The target was carbon monoxide dehydrogenase from Bacillales, or possibly one domain of it, and the binder was an antibody Fv. Every structure and outcome here came from computation, with no assay behind it.

Target sequence: MKLNGAAKFNVDVNKIWDSLHDEEILQKVIPGCQQLTLNENGEYDVILKLGVAAVKGEYIGKVRLEDIDKPNYYILHVEGSGNPGHVAAKMDCHLSQIDSGCSLKWQCDAVVGGTIASVGNRVLSGVAKFLADKFFKDIQKTIKTSV

Starting design: VH: DVQLQESGPSLVKPSQTLSLTCSVTGDSVTSGAWSWIRKFPGNRLEYMGFVDKFGDAYYNPSLKSRISITRDTSKNQYYLDLNSVTTEDTATYYCANRSFDYWGQGTLVTVSA VL: DIVLTQSPATLSVTPGNSVSLSCRASQSIGDGLHWYQQKSHESPRLLIKYADELESGIPSRFSGSGSGTDFTLSINSVETEDFGMYFCQQSLESPRTFGGGTKLEIK

The site lay mainly on target strands, mixing charged residues such as R64, E66, D92 and K105 with Y73, I75 and Q107. It also took in loops at E40–N41 and D67–D69. Numbering runs sequentially along each chain rather than following an antibody scheme.

## Trial 1: light-chain 50

The substitution of Y to E at light-chain position 50, in CDR-L2, was predicted to destabilize the complex. The tyrosine had rested against target R64 and E66, hydrogen-bonding to the latter. Glutamate formed a salt bridge with R64 but put negative charge near E66, and light-chain D31 lost its own bridge to R64. Those costs probably outweighed the gain.

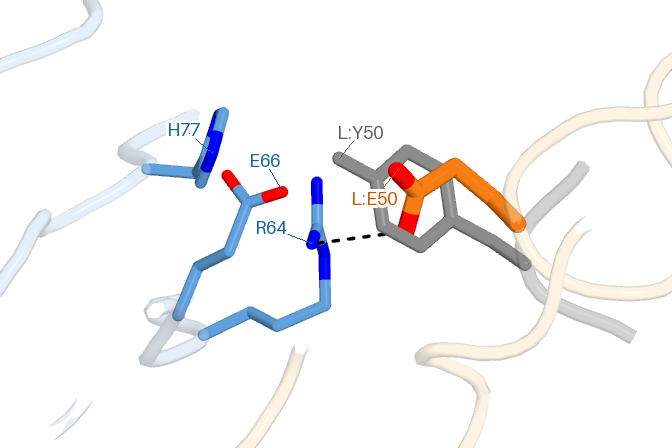
Light-chain Y to E at position 50 near target R64, E66 and H77, with the old side chain gray, the new one orange and target residues blue. Here and below, any dashes link polar atoms that lie close in one sampled model; only those that persist from model to model count as bonds in the text.

## Trial 2: light-chain 93

Changing E to Q at light-chain position 93, in CDR-L3, was predicted to be neutral. Both side chains only grazed target I68, so the charge probably mattered little. A new hydrogen bond from light-chain S67 to target N41 brought no evident benefit, and the starting design remained the running best.

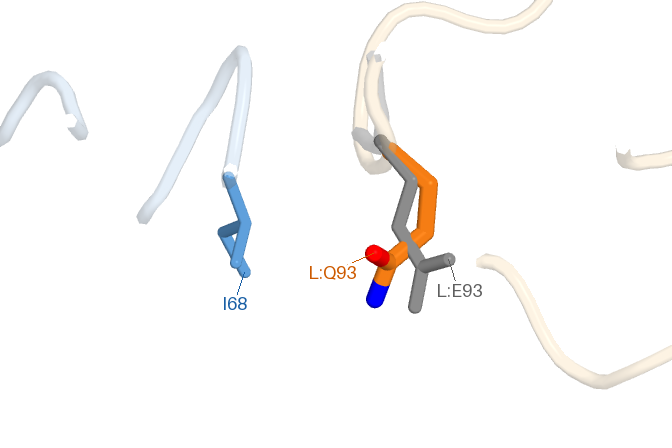
Light-chain E to Q at position 93, beside target I68.

## Trial 3: light-chain 91

With S to R at light-chain position 91, in CDR-L3, the design ranked worse. Arginine replaced serine's hydrogen bond to target E66 with a salt bridge and kept the backbone bond to D67. The charges matched, so the problem may have been fitting a long side chain into a serine's space.

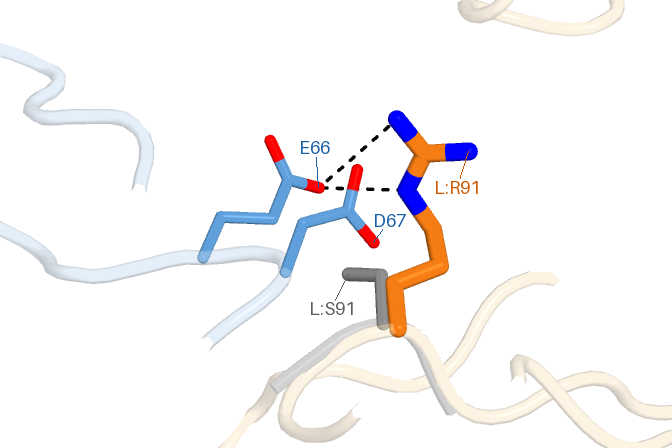
Light-chain S to R at position 91, with target E66 and D67.

## Trial 4: heavy-chain 53

K to Y at heavy-chain position 53, in CDR-H2, left the ranking about the same and was not kept. Tyrosine still leaned on target Q107, shedding both lysine's salt bridge to D109 and its unfavorable closeness to K90. Neighboring binder residues picked up contacts with target K2 and N4. Gains and losses seemingly canceled.

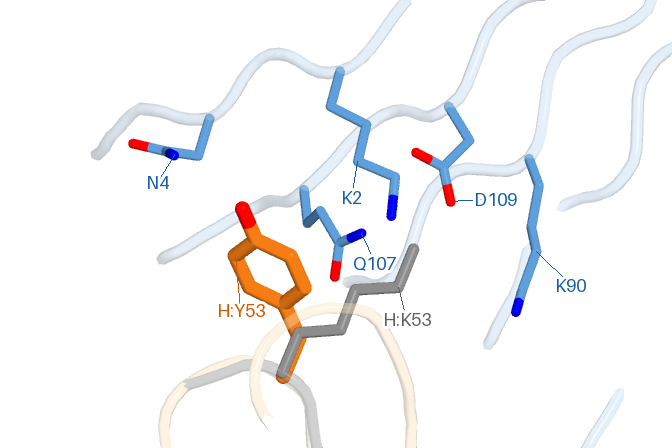
Heavy-chain K to Y at position 53, among target K2, N4, K90, Q107 and D109.

## Trial 5: light-chain 94

The substitution of S to I at light-chain position 94, in CDR-L3, was predicted to stabilize the complex. Serine had contributed a backbone hydrogen bond to target I68. Isoleucine preserved it and also packed against D67 and D69. Even acidic residues have carbon surfaces to cover, and that added coverage plausibly explains the gain. This design became the running best.

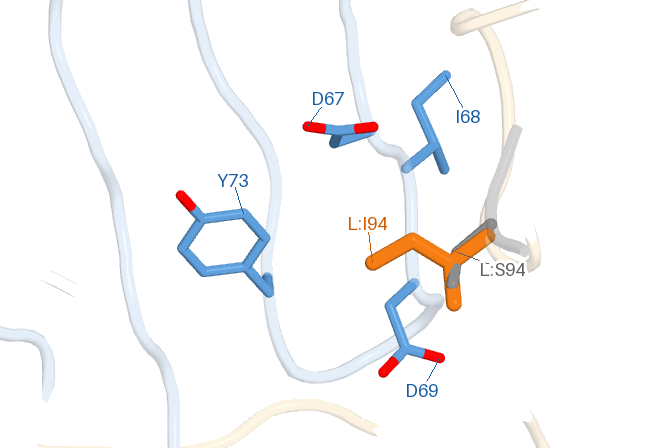
Light-chain S to I at position 94, with target D67, I68, D69 and Y73.

## Trial 6: light-chain 31 and 50

Together, D to Y at light-chain position 31, in CDR-L1, and Y to R at light-chain position 50 were expected to make little difference. The new tyrosine gave up aspartate's bridge to target R64 and its repulsion with E43, instead packing on N41 and E43 and hydrogen-bonding to N41. The arginine bridged to E43 but lost the E66 contacts and sat near the like charge of R64. One substitution may have masked the other, and neither was kept.

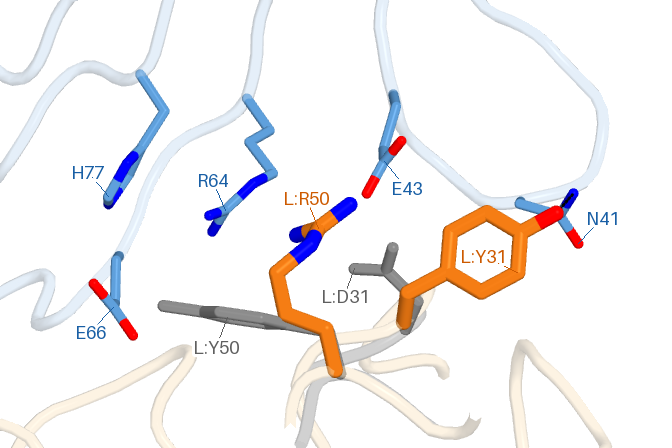
Light-chain D to Y at position 31 and Y to R at position 50, with target N41, E43, R64, E66 and H77.

## Trial 7: heavy-chain 98 and light-chain 96

Pairing R to T at heavy-chain position 98, in CDR-H3, with R to F at light-chain position 96, in CDR-L3, was predicted to be strongly deleterious. In the running best, both arginines formed salt bridges with target D67, and the heavy-chain one also reached E66 and I75. The variant could not be placed reliably on the target. Removing positive charge from this acidic patch was a likely cause, though the blame could not be divided.

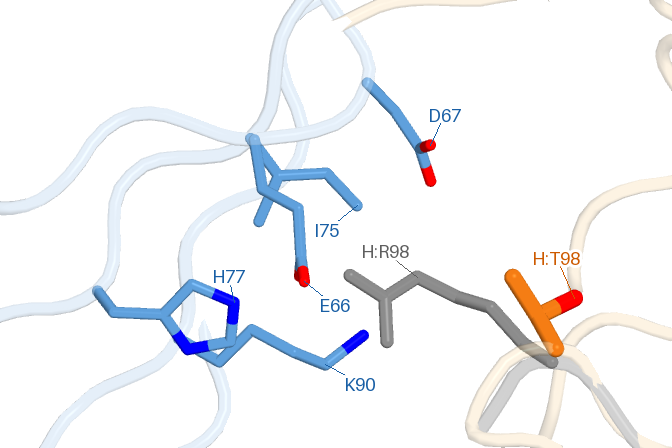
Heavy-chain R to T at position 98, laid onto the earlier pose near target E66, D67, I75, H77 and K90.

## Trial 8: light-chain 91

S to N at light-chain position 91 was expected to hurt. Asparagine reproduced serine's contacts with target E66 and D67, but its surroundings loosened: heavy-chain R98 lost its bridge to D67, light-chain Y50 its packing on E66, and light-chain L92 its packing on I68. As with arginine, a side chain larger than serine seemed to fit poorly.

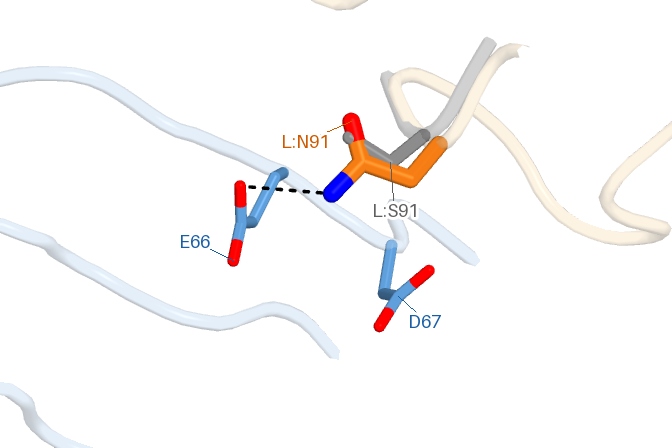
Light-chain S to N at position 91, with target E66 and D67.

## Trial 9: light-chain 96

The design with R to Y at light-chain position 96 ranked far worse. Tyrosine could not supply arginine's salt bridge to target D67, and no trustworthy binding arrangement emerged. Heavy-chain R98 was still present, so replacing the light-chain arginine alone was enough, suggesting that its charge anchored the interface.

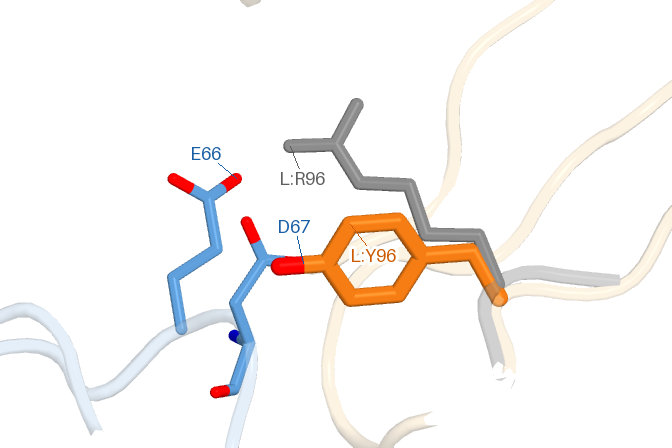
Light-chain R to Y at position 96, laid onto the earlier pose beside target E66 and D67.

## Trial 10: heavy-chain 54

Changing F to N at heavy-chain position 54, in CDR-H2, was predicted to destabilize the complex severely. The phenylalanine had lain across target K105, W106 and Q107, whereas the variant's placement was uncertain. A small polar amide probably could not replace the ring's broad contact with that strand.

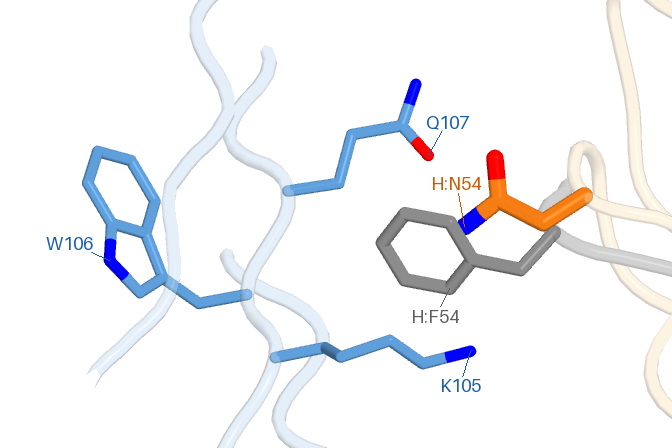
Heavy-chain F to N at position 54, laid onto the earlier pose with target K105, W106 and Q107.

## Trial 11: light-chain 30 and 31

G to P at light-chain position 30, combined with D to G at light-chain position 31, was expected to hurt greatly. Before, the glycine had only brushed target N41 and the aspartate had bridged to R64; afterward, there was no dependable pose. That bridge had been dispensable in trial 6, so a distorted CDR-L1 backbone is a plausible explanation. Proline restricts a loop and glycine loosens it, and either could have been responsible.

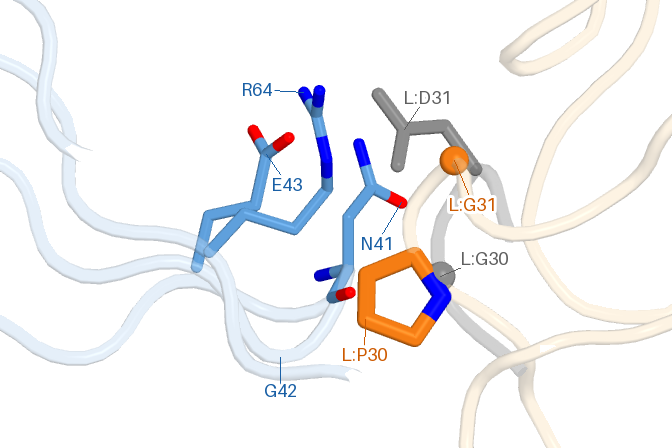
Light-chain G to P at position 30 and D to G at position 31, laid onto the earlier pose near target N41, G42, E43 and R64.

## Trial 12: heavy-chain 53 and light-chain 31

The combination of K to I at heavy-chain position 53 and D to N at light-chain position 31 was predicted to be beneficial. Isoleucine packed on target D92 and Q107, dropping lysine's bridge to D109 and its proximity to K90. Asparagine surrendered the bridge to R64 but hydrogen-bonded to E43, which aspartate would repel, and gained packing and a backbone bond with N41. Relief of like-charge contacts may have helped, although neither substitution was tested alone. Both entered the running best.

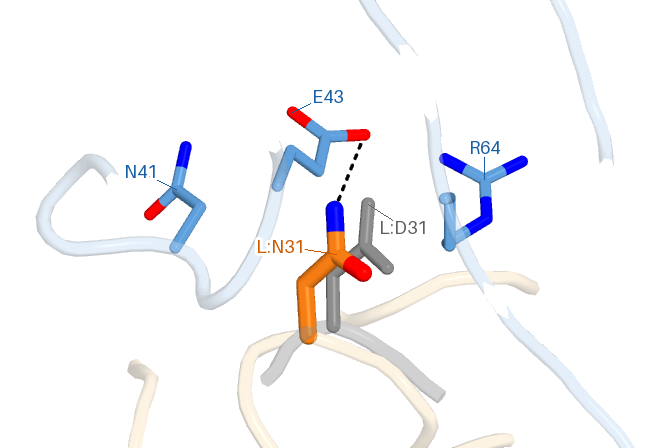
Light-chain D to N at position 31, with target N41, E43 and R64.

## Trial 13: heavy-chain 56

D to E at heavy-chain position 56, in CDR-H2, had an essentially neutral predicted effect. The longer acid still touched target H94 but lost the salt bridge to K105, suggesting that this bridge contributed modestly or was offset by small shifts around target N41. Aspartate stayed.

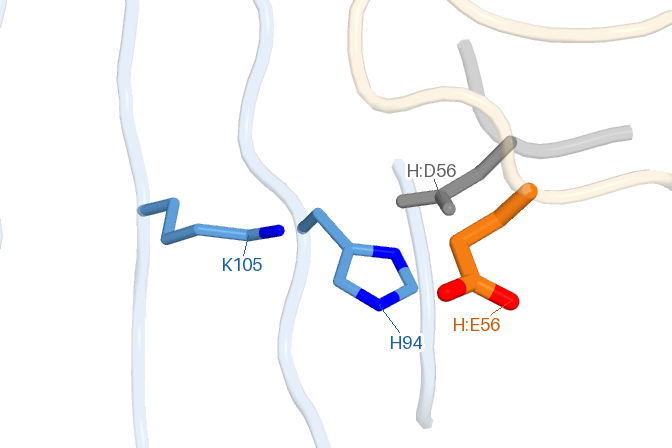
Heavy-chain D to E at position 56, with target H94 and K105.

## Trial 14: light-chain 50

After the substitution of Y to D at light-chain position 50, the design ranked worse. Aspartate bridged to target R64 but forfeited tyrosine's packing on R64 and E66 and its hydrogen bond to E66. Light-chain N31 also stopped packing on target N41. Like glutamate, it apparently offered too little in exchange for the ring.

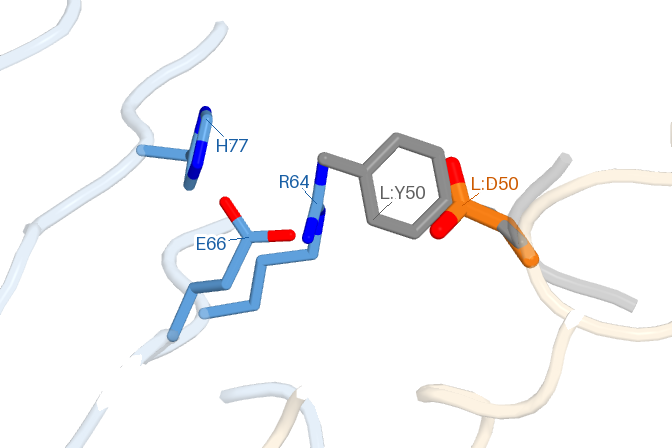
Light-chain Y to D at position 50, with target R64, E66 and H77.

## Trial 15: heavy-chain 52

D to N at heavy-chain position 52, in CDR-H2, was expected to help. Aspartate had scarcely reached target Y73, whereas asparagine hydrogen-bonded to D92 and Q107. An amide can donate a hydrogen bond to an acid that a carboxylate would repel, which likely favored it here. Nearby contacts shifted too: heavy-chain I53 moved from target D92 and Q107 to K2 and D109, and heavy-chain T30 gained a backbone hydrogen bond with K2. The substitution was kept.

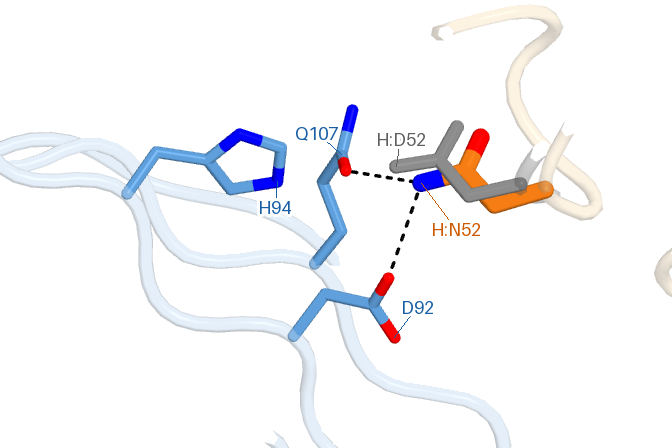
Heavy-chain D to N at position 52, with the old binder laid onto the new pose near target D92, H94 and Q107.

## What the predictions favor

The best design overall carried light-chain D to N at position 31 and S to I at position 94, plus heavy-chain D to N at position 52 and K to I at position 53. It ranked far better than the start, with a confidently predicted interface.

Final design: VH: DVQLQESGPSLVKPSQTLSLTCSVTGDSVTSGAWSWIRKFPGNRLEYMGFVNIFGDAYYNPSLKSRISITRDTSKNQYYLDLNSVTTEDTATYYCANRSFDYWGQGTLVTVSA VL: DIVLTQSPATLSVTPGNSVSLSCRASQSIGNGLHWYQQKSHESPRLLIKYADELESGIPSRFSGSGSGTDFTLSINSVETEDFGMYFCQQSLEIPRTFGGGTKLEIK

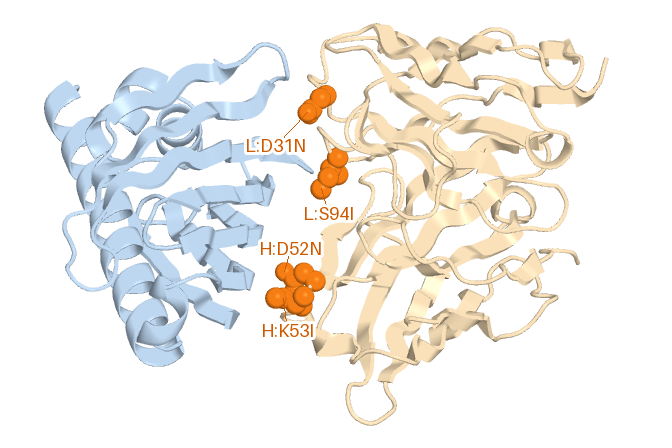
The final complex, with the target pale blue, the binder pale orange and side chains that differ from the start as orange spheres.

At the target's E66–D69 stretch, the predictions favored arginine at light-chain 96, a small serine at light-chain 91 and nonpolar isoleucine at light-chain 94, supported by backbone hydrogen bonds from CDR-L3. Heavy-chain R98 also paired with target D67, though it was never changed alone. Aromatic rings suited heavy-chain 54, over target Q107, and light-chain 50, over R64 and E66. Near target D92 and E43, neutral amides were preferred to aspartate at heavy-chain 52 and light-chain 31, the latter only in company with heavy-chain I53.

The predictions argued against removing light-chain R96 or heavy-chain F54, enlarging light-chain 91, putting an acid at light-chain 50, or pairing proline and glycine at light-chain 30 and 31. On a surface of such mixed charge, they tended to favor packing and neutral hydrogen bonds over an extra salt bridge.